# Tuning a nanobody against a Caldilineaceae ester cyclase

The target is an ester cyclase from Caldilineaceae: MSIERTRTVMNRYWSADHGDVSMLADDVVFTLMPTGQESHGPEAVLNTLNEFYRAAFDAGVEPRMTIFDDGHAVFEGTFVGRHVGEFAGIPATGKTVHVPICIIYDVEDEQIKRARVYFELPVLMQQLTATTLPV

The starting nanobody, numbered sequentially along its chain: QVQLVESGGGLVQAGGSLRLSCAASGFTRRPFAMYWYRQAPGKEREWVAAIFVSTGVGEYADSVKGRFTISRDNAKNTVYLQMNSLKPEDTAVYYCYVYYGSDYWGQGTQVTVSA

A model of the two together, with the target as the first chain:
């Protein structure tokens, strides 16, 4: 996989706002690294992403940087969302969270084969459960 | 219908500057990113720059870093490529590109840099 072919796959996937699973390999695995939770196959991946972006949070990402190499990509940005549904046993709080994320993608045969999603879960949980904390 | 129309190409001496524009229309929602590509005679099309629409952050190919700047005017739905310190190897047709459910390419604008 060349850098340019990797860039093309990833730019299309990100531009489809997670909803176009055609760039995902049939045996794709997304891993939430803070918990070790794995989603196997395009349907499970889409369901996990819908949980975060639509069900638990009304959310999007604010991109900061992308990096590409042969068959690998990194997305760095901020998950920004309003807590509108149950998450990790916590009923909706209406709070807006700002959580740095970093995702590493492995791309093979012009499809996303694996993604490893990094964020600090304690940072997210503190934003959901704290009453008010000075910055 | 998404449409992309480039303008601003032309003939310029080495060391000179040009500003390309890409007028975009037909979006019902803002795209994730918009891109500039270029294609020199006898070569494959290559990525030049990208801009993330939500943050305005630009990214660049190594060959143009420090010389080219991508920017966007939200009010006009227009993406710009400011090209400074132009070199003969920058000679190419420059294309605006977006993925918005499908691939959309502009018609291209010729940039020619003379020695």
């Amino acid at each position: 996989m060349s850098i340019e072919r990797t860039r093309t796959v990833m730019n299309r996937y990100w531009s489809a706002d997670h909803g176009d699973v055609s760039m995902l390999a049939d045996d794709v695995v997304f891993t939430l690294m803070p918990t070790g939770q794995e989603s196997h196959g395009p349907e499970a991946v889409l369901n996990t992403l819908n949980e975060f972006y639509r069900a638990a949070f009304d959310a999007g990402v604010e991109p900061r940087m992308t990096i590409f190499d042969d068959g690998h990509a990194v997305f760095e940005g901020t998950f920004v969302g309003r807590h509108v549904g149950e998450f990790a046993g916590i009923p909706a709080t209406g709070k807006t969270v700002h959580v740095p994320i970093c995702i590493i993608y492995d791309v093979e045969d012009e499809q996303i084969k694996r993604a490893r999603v990094y964020f600090e879960l304690p940072v997210l949980m503190q934003q959901l459960t704290a009453t008010t904390l000075p910055v | 219908q998404v449409q992309l129309v480039e303008s601003g190409g032309g003939l310029v001496q080495a060391g000179g500057s040009l500003r390309l524009s890409c007028a975009a229309s037909g979006f019902t929602r803002r795209p994730f990113a918009m891109y500039w590509y270029r294609q020199a005679p006898g070569k494959e099309r290559e990525w030049v720059a990208a801009i993330f629409v939500s943050t305005g952050v630009g990214e660049y190919a190594d060959s143009v870093k420090g010389r080219f700047t991508i920017s966007r005017d939200n009010a006009k739905n227009t993406v710009y490529l400011q090209m400074n310190s132009l070199k003969p190897e920058d000679t190419a047709v420059y294309y605006c590109y977006v993925y918005y459910g499908s691939d959309y390419w502009g018609q291209g604008t010729q940039v020619t840099v003379s020695a």

All structures and binding outcomes here are predicted by computation rather than measured.

## CDR1 and CDR2 at the target surface

The first step mutates binder threonine 55, in CDR2, to isoleucine. Benchmarked against the starting design, the variant ranks far lower for predicted binding. Thr55 rests against target Glu62 and Pro63 and hydrogen-bonds to the Pro63 backbone, whereas the mutant cannot be placed reliably. Isoleucine is branched like threonine but has no hydroxyl, so the site may need a polar group. The starting design remains the current lead.

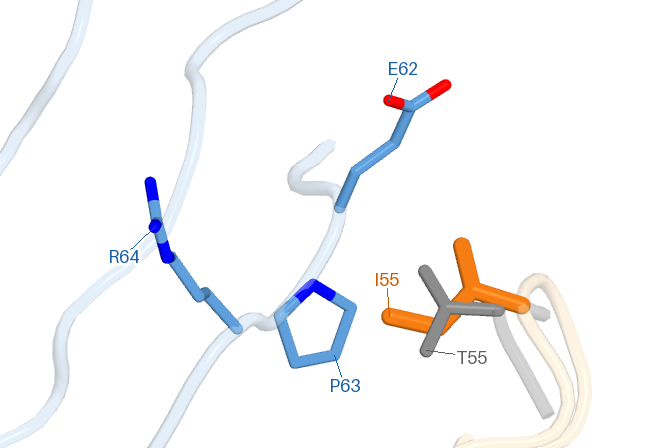
Threonine 55 to isoleucine, with the old side chain gray, the new one orange, and target Glu62, Pro63 and Arg64 blue. Dashes in these pictures mark polar contacts in a single prediction; some don't hold up in repeat predictions, and the text doesn't count them.

Next, binder methionine 34, in CDR1, changes to glutamate. Predicted binding stays about where it was. Neither residue makes steady contact with the target, which may be why the new charge matters so little. Met34 is kept.

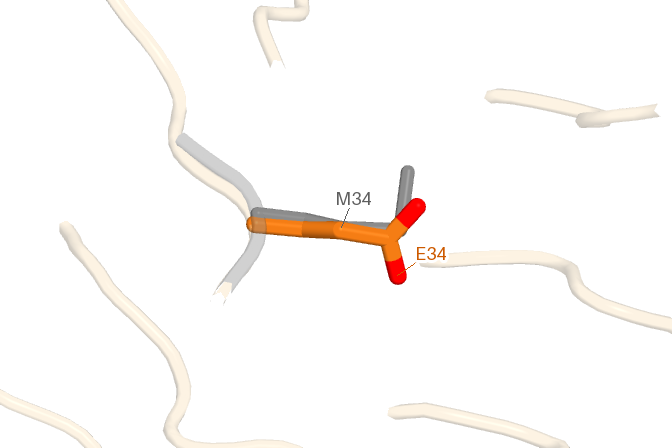
Methionine 34 to glutamate, with no target residue close enough to draw.

Two binder mutations follow together: phenylalanine 32 to tryptophan in CDR1, and threonine 55 to asparagine. Relative to the current lead, they strengthen the modeled association. Phe32 nestles against target Trp14 and Ser15, in a helix, and Pro63 and Phe75, in strands. Trp32 keeps these contacts and also reaches target Val61, suggesting that its larger ring system covers this mostly hydrophobic patch more fully. Asn55 loses threonine's packing but preserves the hydrogen bond to the target Pro63 backbone. This step cannot divide the credit, and both mutations enter the current lead.

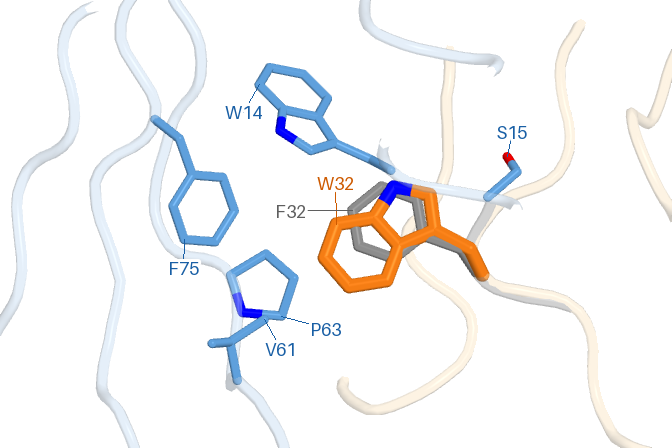
Phenylalanine 32 to tryptophan, with target Trp14, Ser15, Val61, Pro63 and Phe75.

Mutating binder glutamate 59 to arginine, in CDR2, makes the predicted interaction far weaker than the current lead's. Glu59 lies against target Met65 and Thr66 and hydrogen-bonds to both the backbone and side chain of Thr66. With arginine, no dependable binding arrangement emerges. A carboxylate accepts hydrogen bonds, while the longer, positive arginine donates them, so it probably cannot reproduce this pairing. Glu59 stays.

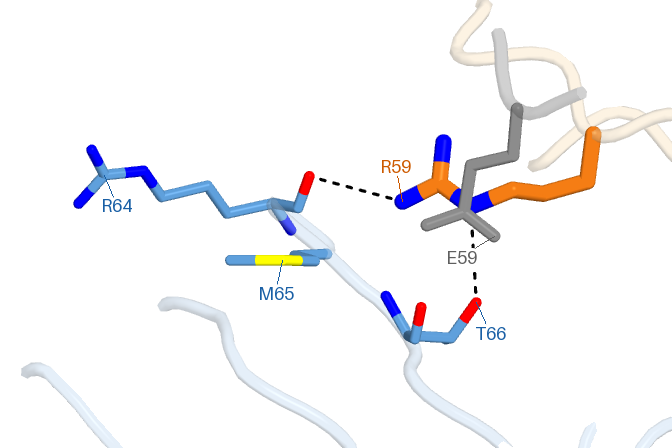
Glutamate 59 to arginine, with target Arg64, Met65 and Thr66.

Back in CDR1, binder tyrosine 35 changes to asparagine. The variant ranks higher for predicted binding than the current lead. Tyr35 presses against Asn11 on the target helix, while Asn35 only grazes it, so the contacts do not explain the gain. One possibility is that a smaller side chain lets the rest of the interface settle better. Asn35 is carried forward alongside Trp32 and Asn55.

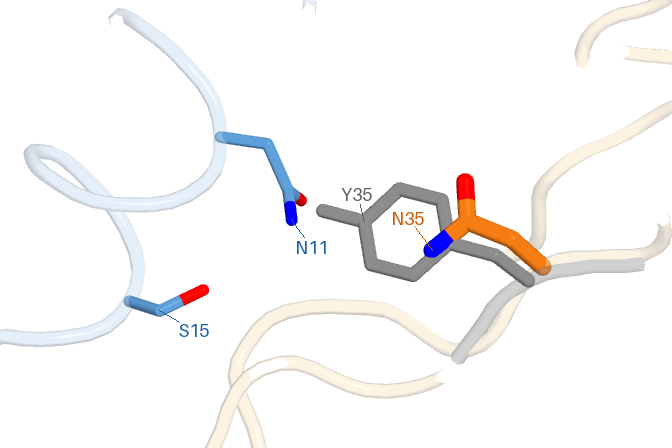
Tyrosine 35 to asparagine, with target Asn11 and Ser15.

## Polar contacts with the strand and helix

The next step takes binder asparagine 55 to lysine. Predicted binding drops sharply from that of the current lead. Asn55 hydrogen-bonds to the target Pro63 backbone, but the lysine variant has no trustworthy placement. Lysine can also donate hydrogen bonds, so that ability alone seems insufficient. With threonine and asparagine tolerated and isoleucine not, the site appears to want a short, neutral, polar side chain. Asn55 is retained.

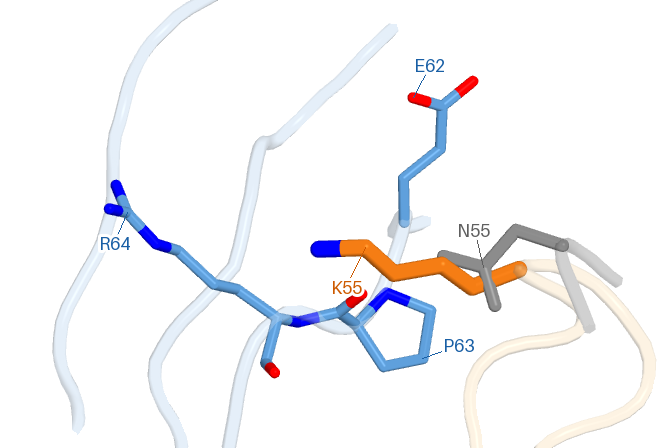
Asparagine 55 to lysine, laid onto the earlier design's pose, with target Glu62, Pro63 and Arg64.

Changing binder glutamate 59 to tryptophan greatly weakens the modeled association relative to the current lead. Glutamate's contacts with target Met65 and Thr66 give way to an uncertain complex. Tryptophan is neutral, so positive charge cannot be the only way to upset this position. Like arginine, it is bulky and lacks acceptor oxygens, and either feature could explain both results. The current lead keeps Glu59.

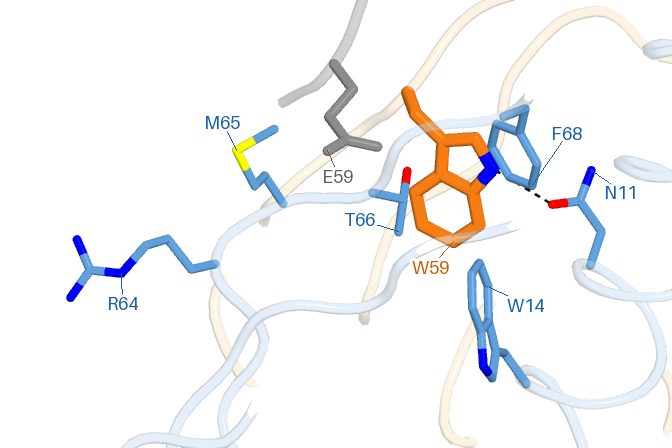
Glutamate 59 to tryptophan, with target Asn11, Trp14, Arg64, Met65, Thr66 and Phe68.

Binder asparagine 35 to glutamine is then paired with aspartate 103 to alanine, in CDR3. Together they make the predicted interaction much weaker. In the current lead, Asn35 brushes target Asn11 and Asp103 forms a salt bridge with target Arg12. The variant's contacts are too uncertain to read. Alanine cannot form that bridge, which is a plausible cause, but the longer glutamine might also crowd the helix. Neither mutation is isolated, and neither is kept.

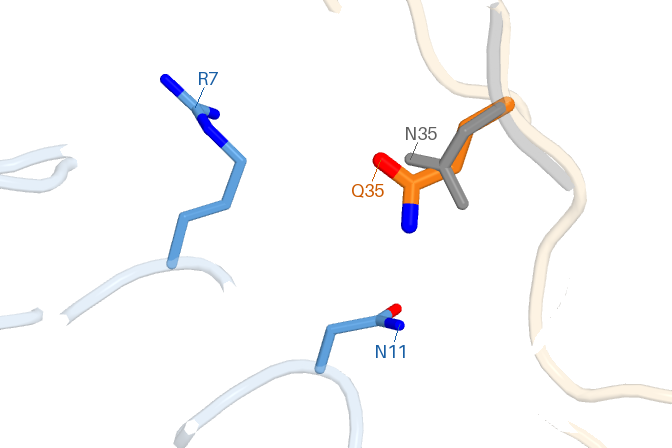
Asparagine 35 to glutamine, laid onto the earlier design's pose, with target Arg7 and Asn11.

## Aromatic side chains and their neighbors

In CDR2, binder phenylalanine 52 changes to leucine. Set against the current lead, this variant ranks far lower for predicted binding. Phe52 sits on target Pro63, while the leucine variant finds no convincing position on the target. Aromatic faces pack well against proline rings, so flat shape may matter here beyond simple hydrophobicity. Phe52 remains.

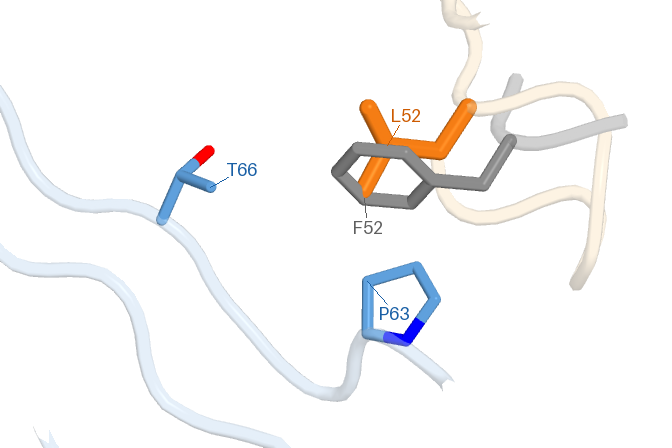
Phenylalanine 52 to leucine, with target Pro63 and Thr66.

The following step returns binder tryptophan 32 to phenylalanine and asparagine 55 to threonine, with Asn35 still in place. Predicted binding goes down from that of the current lead. Phe32 loses the contact with target Val61, while Thr55 regains packing against target Glu62 and Pro63 and keeps the backbone hydrogen bond. The Trp32 and Asn55 pair is therefore favored with either tyrosine or asparagine at binder position 35, and it stays.

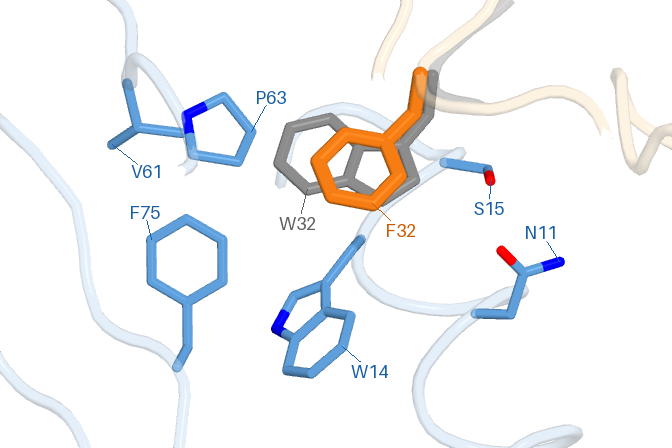
Tryptophan 32 to phenylalanine, with target Asn11, Trp14, Ser15, Val61, Pro63 and Phe75.

Mutating binder alanine 33 to serine, in CDR1, leaves the modeled association about the same as the current lead's. Ala33 scarcely reaches target Asn11, whereas Ser33 hydrogen-bonds to it. A new hydrogen bond need not bring a net gain, since both partners give up interactions with water, and that trade may be roughly even here. Ala33 is kept.

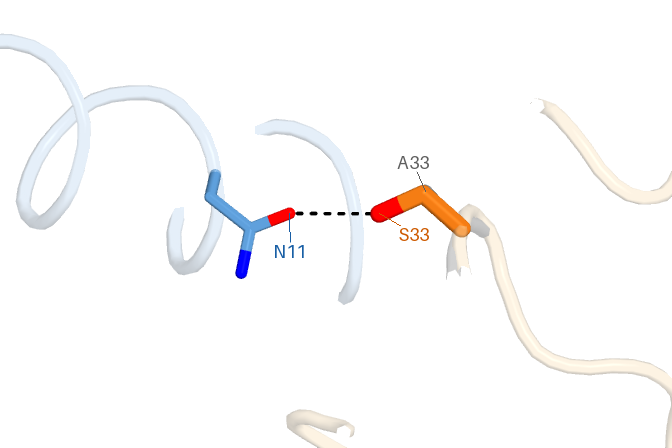
Alanine 33 to serine, with target Asn11.

Binder phenylalanine 52 to leucine now comes with tyrosine 99 to asparagine, in CDR3. The pair makes the predicted interaction far weaker. In the current lead, Phe52 meets target Pro63 and Tyr99 lies along target Arg12 and Ser15. Without these rings, the complex cannot be modeled with confidence. Leu52 alone already causes a large drop, so this says little about Asn99. Both aromatic residues stay.

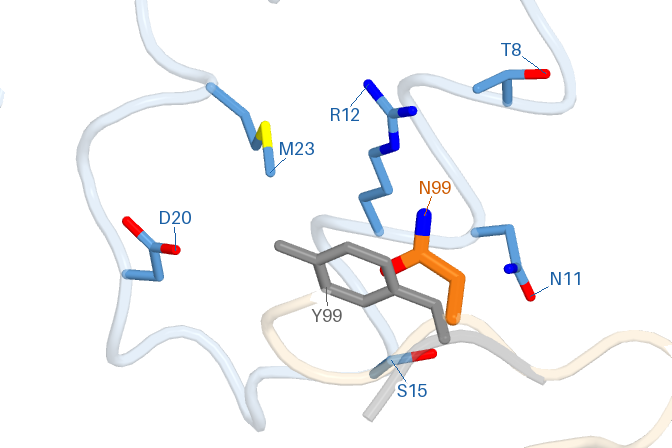
Tyrosine 99 to asparagine, laid onto the earlier design's pose, with target residues including Asn11, Arg12 and Ser15.

Binder tryptophan 32 to phenylalanine is next made on its own. The variant ranks below the current lead for predicted binding. Phe32 still contacts target Trp14, Ser15, Pro63 and Phe75, but misses Val61. Because binder Asn55 is unchanged, this isolates a contribution from tryptophan, probably through its wider reach across the patch. Whether Asn55 improves on threonine remains unsettled. Trp32 is retained.

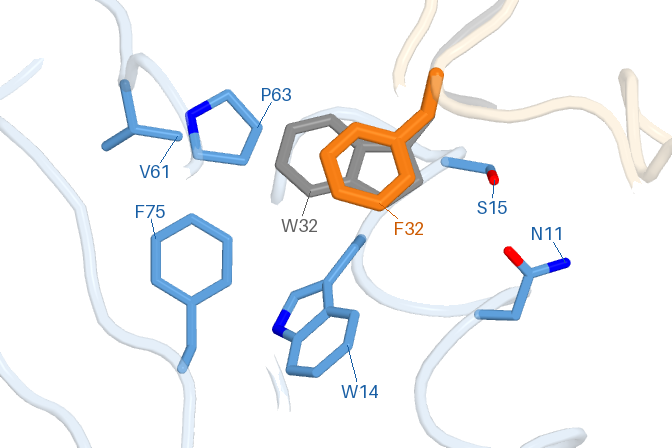
Tryptophan 32 to phenylalanine alone, with target Asn11, Trp14, Ser15, Val61, Pro63 and Phe75.

## The margins of the interface

This step combines binder valine 57 to lysine, in CDR2, with tyrosine 97 to histidine, in CDR3. Predicted binding falls far below that of the current lead. Val57 skims target Pro63 and Arg64, while Lys57 lies against Arg64, bringing positive charges together. Tyr97 lightly touches target Asn11, and His97 has no steady contact. Repulsion could be responsible, as could lost support for the binder's own loops, but the two mutations cannot be separated. Neither is adopted.

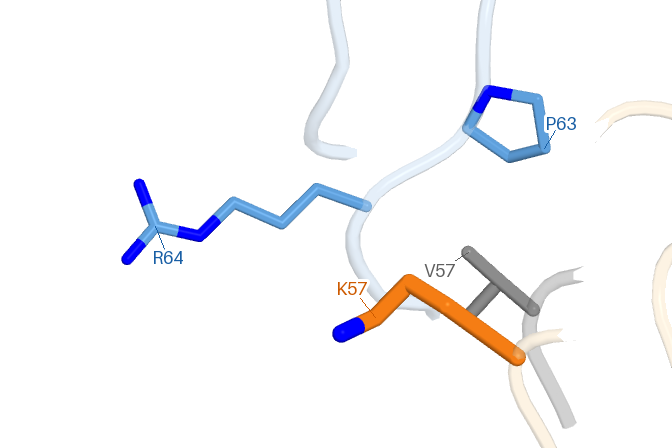
Valine 57 to lysine, with target Pro63 and Arg64.

Changing binder serine 54 to tryptophan, in CDR2, greatly weakens the modeled association relative to the current lead. Ser54 makes only glancing contact with target Val61 and Pro63, and the mutant's placement is unreliable. Binder Trp32 already covers those residues, so another large ring may have no room. Ser54 stays.

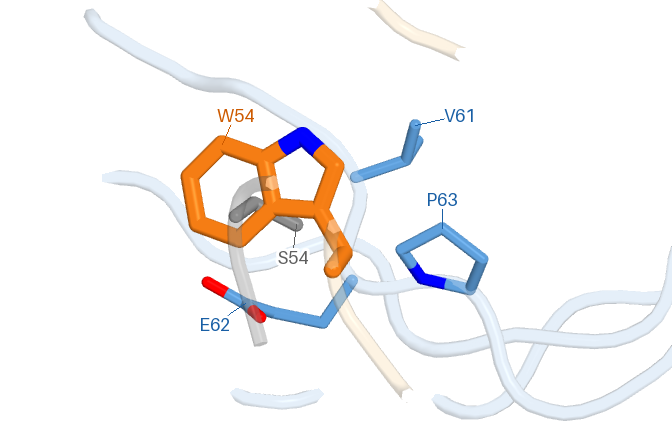
Serine 54 to tryptophan, with target Val61, Glu62 and Pro63.

## The whole interface

The best design carries phenylalanine 32 to tryptophan, tyrosine 35 to asparagine and threonine 55 to asparagine. It ranks far above the start for predicted binding, and its interface is modeled with confidence.

Its sequence is: QVQLVESGGGLVQAGGSLRLSCAASGFTRRPWAMNWYRQAPGKEREWVAAIFVSNGVGEYADSVKGRFTISRDNAKNTVYLQMNSLKPEDTAVYYCYVYYGSDYWGQGTQVTVSA

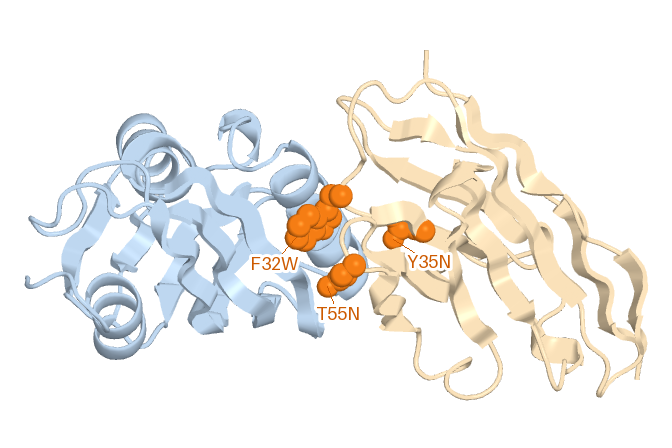
The final complex, with the target pale blue, the binder pale orange and the side chains that differ from the start as orange spheres.

Against this target, the predictions favor aromatic packing around target Pro63. Binder position 32 does better with tryptophan, which extends to target Val61, than with phenylalanine, and position 52 does far better with phenylalanine than with leucine. They also favor hydrogen bonds to the target strand: a short, neutral, polar residue at binder position 55 for the Pro63 backbone, and glutamate at 59 for Thr66.

Along the target helix, asparagine is preferred to tyrosine at binder position 35. Binder Trp47 meets target Arg7, Tyr99 covers target Arg12 and Ser15, and Asp103 pairs with Arg12. These contacts are sensible to preserve, although none is tested alone.

In the binder, the predictions argue against isoleucine or lysine at 55, arginine or tryptophan at 59, and tryptophan at 54. They also disfavor Gln35 combined with Ala103, and Lys57 combined with His97.